Biochemist: What is the target, and what is the starting binder?

Structural biologist: The target is a bacterial protein containing a polymerase nucleotidyl transferase domain, and the binder is a nanobody. The site is mostly helical, with some adjoining loop.

Biochemist: Here are the sequences, each numbered sequentially, without antibody numbering.

Target: MQTAALDLPAEQIAEFCRKWQIQRLWLFGSVLRDDVSPHSDVDVLVEFAPEARWNLLDLAGIEQELSALIGRTVDLVDRQSVEQSDNWIRRQHILATARLWYAAR

Starting nanobody: QVQLVESGGGLVQAGGSLRLSCAASGYTSSIIVTGWYRQAPGKERELVAGIFSNGRPFYYADSVKGRFTISRDNAKNTVYLQMNSLKPEDTAVYYCAAVSSLYPGKYYWGQGTQVTVSS

This is the structural model for those sequences.
């Protein structure tokens, strides 16, 4: 998947996702706009496999590793957290506009 | 493998300071984050502070914000926890933990260092 500001290494992303038990990744937010700065943060929505058990330190590490892989600062957002959010406007917008980047078979 | 060794714990009066060290050896290039945890008697272990391998802190517990500072010396592969304005409630065994990019889900833990804050 490519956007105007981002060249995404598909096989490296797939290896990363398999390693961290990631079922799906999406891009959302400013990275999907045509006018996005190459220095802006990349908003990434993640769905982990049901068996994944990552604590706060793991999640920080996953975010940092993905940032290094794509050369941009990543803001990693867990899909379950968005689905459970009281902020229904933000929830609806993210879930409706996110673009699939990776899916496990 | 990664080995972590904590030091710098001890007995200190309330209001005092201590500096904890977490020295890493082995495959330290695989470490992506390091955290300090603490466990008081009868309580669950809690994350106190976290730092990325590039030296940027990413987390402080609310109970320690403004008093504790996590930092890293890359030349020594050592992470520090500077603890100022210590309170009796900070009394705990402090552990450092590291997450590796090579072994997802594997935590490397130190043996712990006791911090006791007397009133």
């Amino acid at each position: 998947m490519q956007t105007a500001a981002l060249d995404l290494p598909a096989e490296q992303i797939a290896e990363f996702c398999r390693k961290w038990q990631i079922q799906r990744l999406w891009l959302f937010g400013s990275v999907l706009r045509d006018d996005v700065s190459p220095h802006s943060d990349v908003d990434v929505l993640v769905e982990f496999a049901p068996e994944a058990r990552w604590n706060l330190l793991d999640l920080a590490g996953i975010e940092q590793e993905l940032s290094a892989l794509i050369g941009r600062t990543v803001d990693l957002v867990d899909r379950q957290s968005v689905e459970q959010s009281d902020n229904w406007i933000r929830r609806q917008h993210i879930l409706a506009t996110a673009r699939l980047w990776y899916a496990a078979r | 493998q990664v080995q972590l060794v904590e030091s710098g714990g001890g007995l200190v009066q309330a209001g005092g300071s201590l500096r904890l060290s977490c020295a890493a050896s082995g495959y330290t290039s695989s470490i992506i984050v390091t955290g300090w945890y603490r466990q008081a008697p009868g309580k669950e272990r809690e994350l106190v502070a976290g730092i990325f391998s590039n030296g940027r802190p990413f987390y402080y517990a609310d109970s320690v914000k403004g008093r504790f500072t996590i930092s890293r010396d890359n030349a020594k592969n050592t992470v520090y926890l500077q603890m100022n304005s210590l309170k009796p409630e900070d009394t705990a065994v402090y552990y450092c933990a590291a997450v590796s990019s090579l072994y997802p889900g594997k935590y490397y833990w130190g043996q712990g260092t006791q911090v006791t804050v007397s009133s």

Structural biologist: The site includes the target's K19, W20 and much of the stretch from W54 to E65. All structures and effects on binding here are computed, not measured.

Biochemist: What does V33K do? The binder's V33, in CDR1, rests against the target's L57, A60 and G61.

Structural biologist: It scores below the starting design, and the complex cannot be placed reliably. A long, charged lysine probably suits this nonpolar patch poorly.

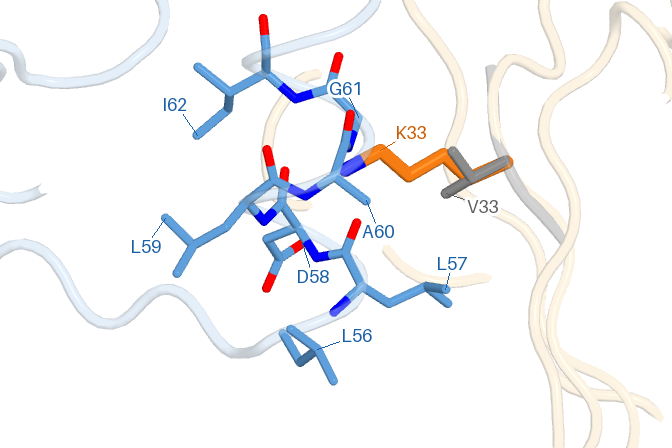
V33K laid onto the earlier pose near target L57, A60 and G61, with the old side chain gray, the new one orange and target residues blue. Only one of the repeated predictions is pictured each time, with dashes for its possible hydrogen bonds; the text follows the consensus of the predictions, so the two can differ.

Biochemist: And N54S? The binder's N54, in CDR2, only grazes the target's Q64.

Structural biologist: The calculation is essentially indifferent. Serine makes no consistent contact, suggesting that the asparagine contributes little. The starting design stays.

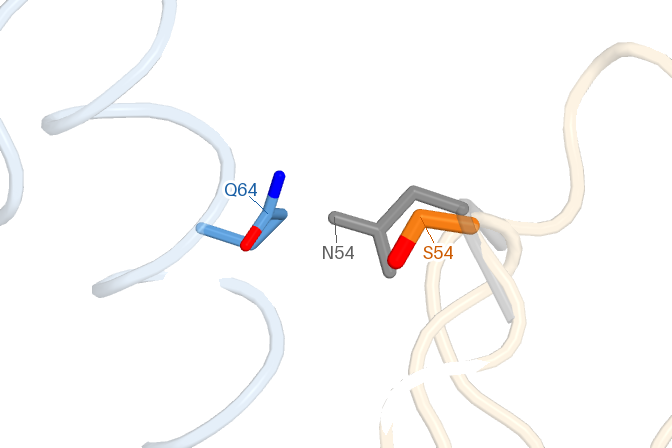
N54S beside target Q64.

Biochemist: The binder's Y59, also in CDR2, leans on the target's L56. How does Y59F fare?

Structural biologist: It is predicted to be harmless but no help, and is not kept. The hydroxyl may be dispensable, though the pose is too uncertain to show whether the ring still meets L56.

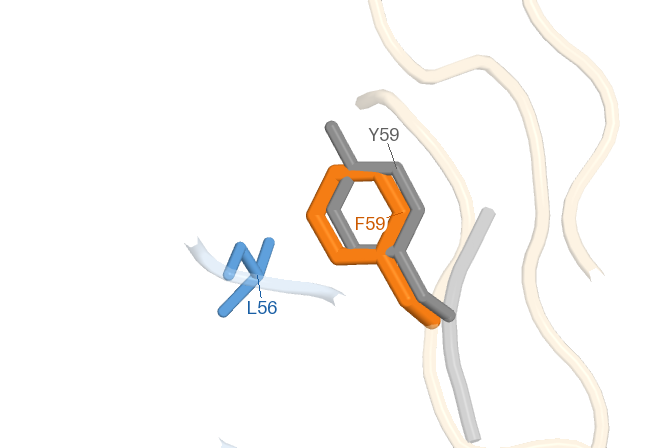
Y59F beside target L56.

Biochemist: What about G105T in CDR3, where the glycine brushes the target's W20 and W54?

Structural biologist: Predicted affinity is lower, and no dependable pose emerges. Threonine might crowd the site or restrict a backbone shape that glycine allows.

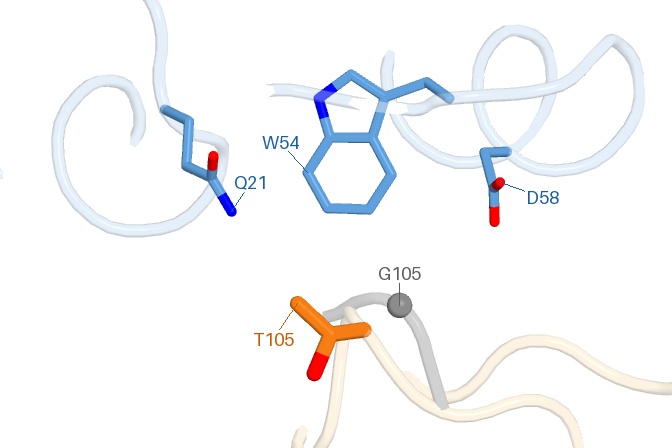
G105T with target Q21, W54 and D58.

Biochemist: Back at the binder's N54, on the fringe of the target's Q64, what does N54D do?

Structural biologist: It scores about level with the starting design, which stays. Aspartate still only skims Q64. The binder's R56 gains a hydrogen bond to Q64, without evident benefit.

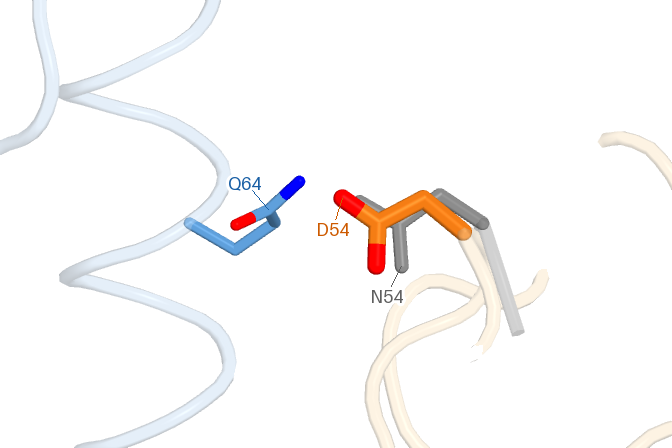
N54D beside target Q64.

Biochemist: The binder's F52, in CDR2, lies against the target's A60 and Q64. What happens with F52E?

Structural biologist: The calculation disfavors it, and the pose is unreliable. One possibility is that a carboxylate is costly to bury beside the target's A60.

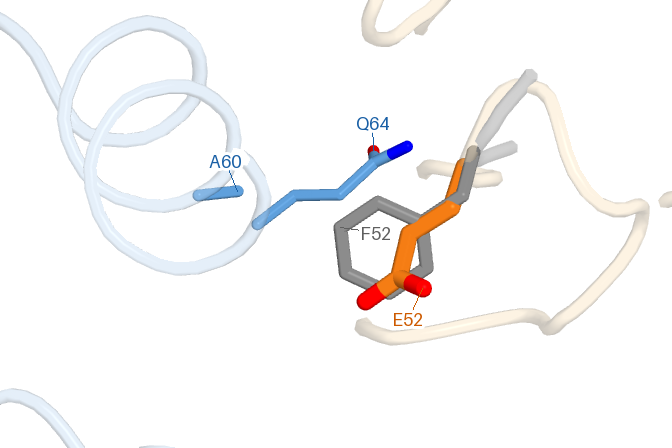
F52E with target A60 and Q64.

Biochemist: And P104H? This CDR3 proline sits against the target's K19 and W20.

Structural biologist: That is predicted to be harmful. With no trustworthy pose, I can only infer that proline's compact ring fits better, or that its rigidity shapes the loop.

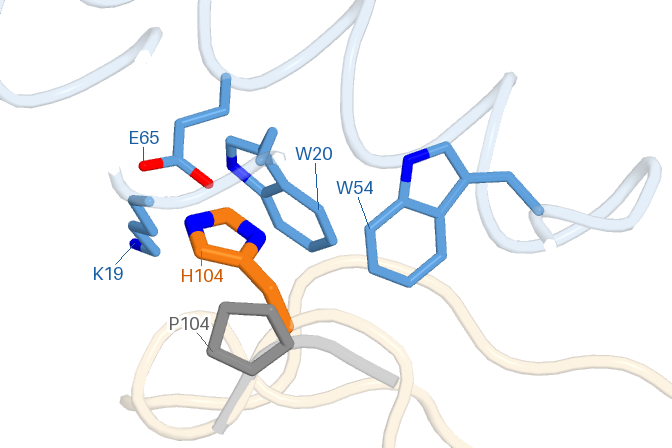
P104H laid onto the earlier pose, with target K19, W20, W54 and E65.

Biochemist: What if the phenylalanine against the target's A60 and Q64 becomes threonine, F52T?

Structural biologist: It scores far above the starting design and becomes the best design so far. The binder's T52 touches Q64 but no longer A60, and its R56 gains a salt bridge to the target's E63. A small, uncharged side chain may let CDR2 settle more comfortably than either the ring or glutamate does.

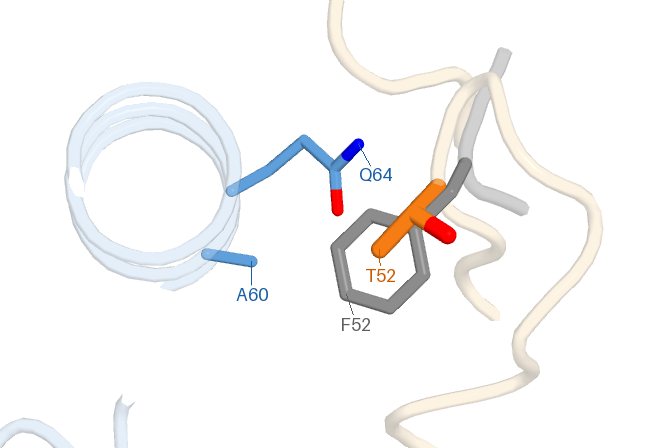
F52T with target A60 and Q64.

Biochemist: With F52T carried forward, the binder's P104 contacts the target's K19, W20 and W54. How does P104Y compare?

Structural biologist: Predicted affinity is much lower, and the model finds no convincing pose. As with histidine, a larger ring and the loss of proline's backbone constraint could both be responsible.

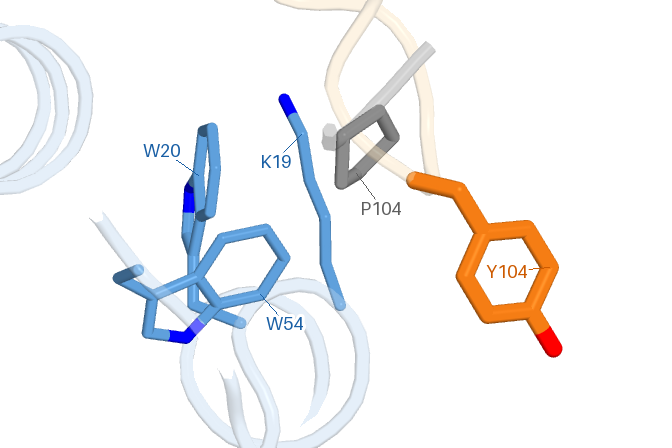
P104Y with target K19, W20 and W54.

Biochemist: The binder's F58, in CDR2, covers the target's L57 and A60. What does F58L do?

Structural biologist: It falls far below the best design so far, with the binding mode left unresolved. Leucine is also hydrophobic, so the size or flat face of phenylalanine probably matters.

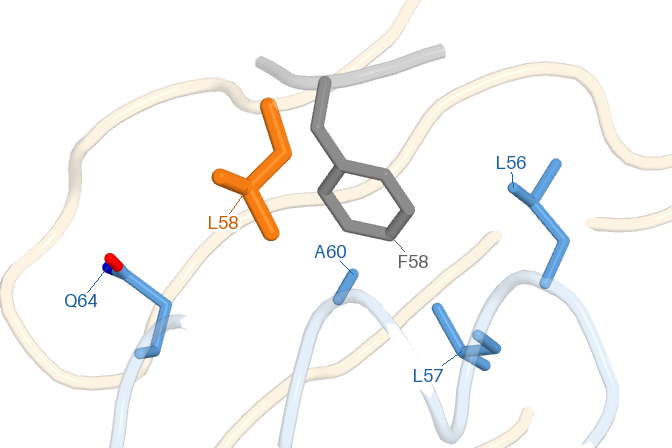
F58L with target L56, L57, A60 and Q64.

Biochemist: And N54Y, given the asparagine's glancing contact with the target's Q64?

Structural biologist: It is disfavored by the calculation. Tyrosine does pack against Q64, so the contacts don't explain the loss. This position seems to tolerate small polar residues better than a bulky ring.

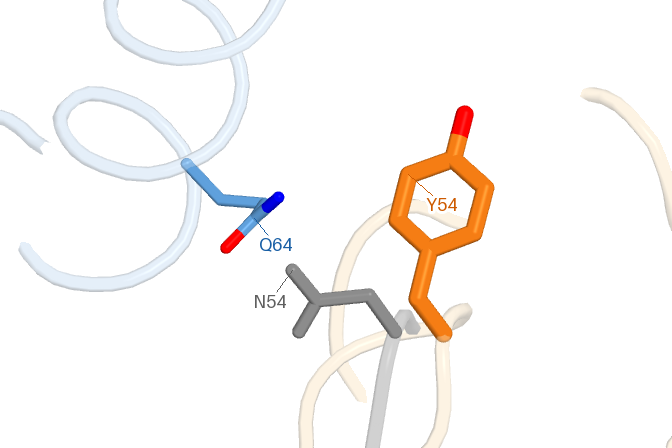
N54Y beside target Q64.

Biochemist: What about F58D, replacing the binder's ring over the target's L57 and A60?

Structural biologist: The calculation strongly disfavors it, and gives no credible pose. Like leucine, aspartate lacks the broad aromatic surface, and it would presumably also bring charge onto a nonpolar patch.

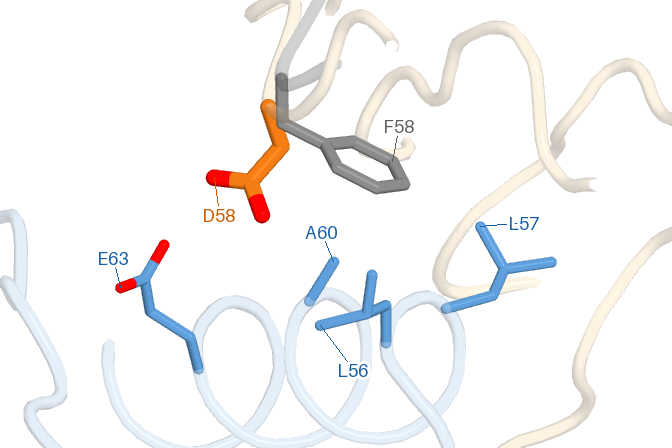
F58D with target L56, L57, A60 and E63.

Biochemist: The binder's S100, in CDR3, hardly reaches the target's W20. How does S100W do?

Structural biologist: It scores below the best design so far. Tryptophan finds no lasting contact, and the binder's I32 loses its contact with W20. The added bulk may disturb the neighboring loops.

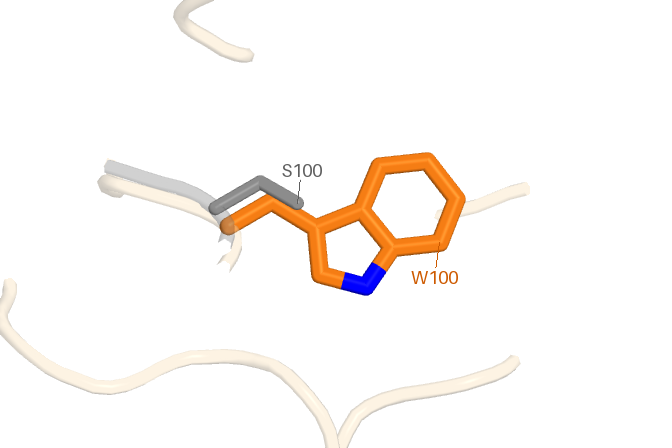
S100W, with no target residue close enough to be drawn.

Biochemist: The binder's Y107, in CDR3, hydrogen-bonds to the target's N55 and D58 and lies against L57 and D58. What does Y107D do?

Structural biologist: Predicted affinity is higher, making F52T+Y107D the best design so far. Aspartate keeps a hydrogen bond to N55, although it sits near the like-charged D58. Elsewhere, the binder's Y37 now meets the target's L57, V99 meets D58, and R56 hydrogen-bonds to Q64. The binder's V33 loses A60, F58 loses L57, and R56 gives up its salt bridge to E63. Perhaps the shorter side chain allows a repositioning that outweighs the repulsion, but no single contact explains the gain.

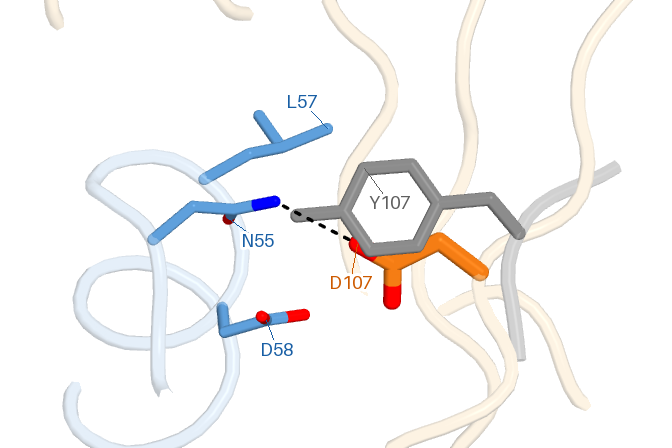
Y107D with target N55, L57 and D58.

Biochemist: That aspartate bonds to the target's N55 and neighbors D58. What about D107E?

Structural biologist: The mutation is predicted to be harmful, so aspartate stays. Glutamate keeps both the hydrogen bond and the nearby like charge, but the binder's V99 loses contact with the target's D58. Since the charge is unchanged, length is the likelier cause.

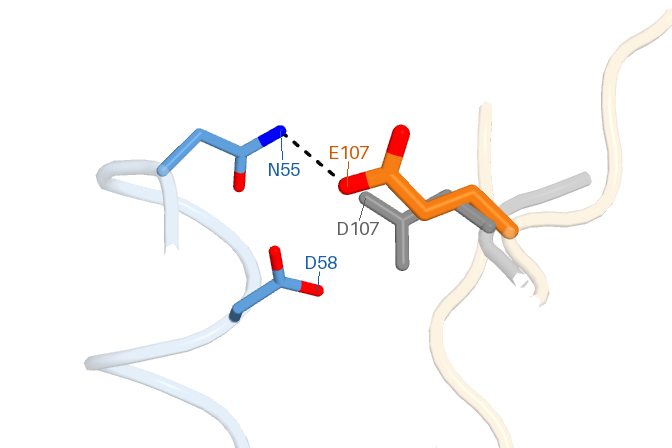
D107E with target N55 and D58.

Biochemist: The binder's I32, in CDR1, rests on the target's W20 and G61. How does I32L fare?

Structural biologist: The calculation favors it, and it is kept. Leucine holds both contacts and also reaches the target's E65. The binder's V33 regains A60 and F58 regains L57, while R56 loses its hydrogen bond to Q64. Moving the branch farther from the backbone probably improves the fit against the helix.

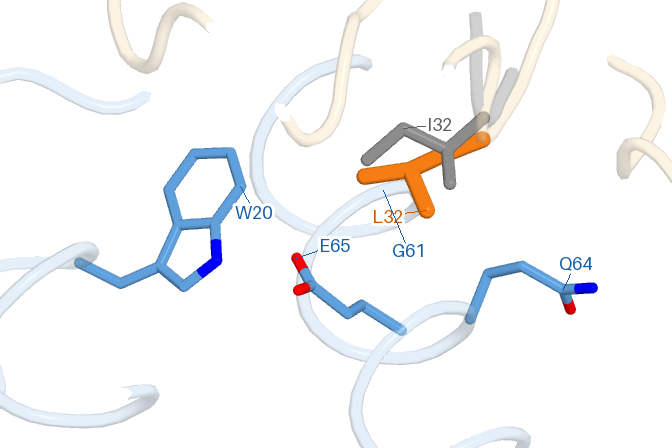
I32L with target W20, G61, Q64 and E65.

Biochemist: Which design comes out best overall?

Structural biologist: I32L+F52T+Y107D. It scores far above the start, and its interface is predicted with confidence.

Its sequence: QVQLVESGGGLVQAGGSLRLSCAASGYTSSILVTGWYRQAPGKERELVAGITSNGRPFYYADSVKGRFTISRDNAKNTVYLQMNSLKPEDTAVYYCAAVSSLYPGKDYWGQGTQVTVSS

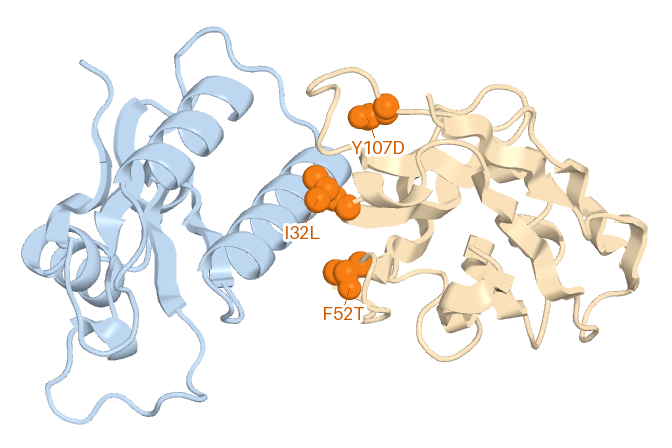
The whole final complex, with the target pale blue, the binder pale orange and the side chains that differ from the start as orange spheres.

Biochemist: So what does this target want from a binder?

Structural biologist: The predictions favor nonpolar cover for the target's L56, L57, A60 and G61. The binder supplies it with leucine at 32, valine at 33 and phenylalanine at 58, supported by L47, Y59 and V99. In CDR3, P104 sits against the target's K19 and W20, and the backbone of S101 hydrogen-bonds to K19, though L47, V99 and S101 are never varied. The calculation also prefers a small, uncharged threonine at binder position 52, against the target's Q64, and a short aspartate at 107, bonding to N55.

On the binder, the predictions argue against lysine at 33, glutamate at 52 or 107, added bulk at 54, 100 or 105, and replacing F58 or P104. Overall, they appear to reward a close fit more than larger side chains.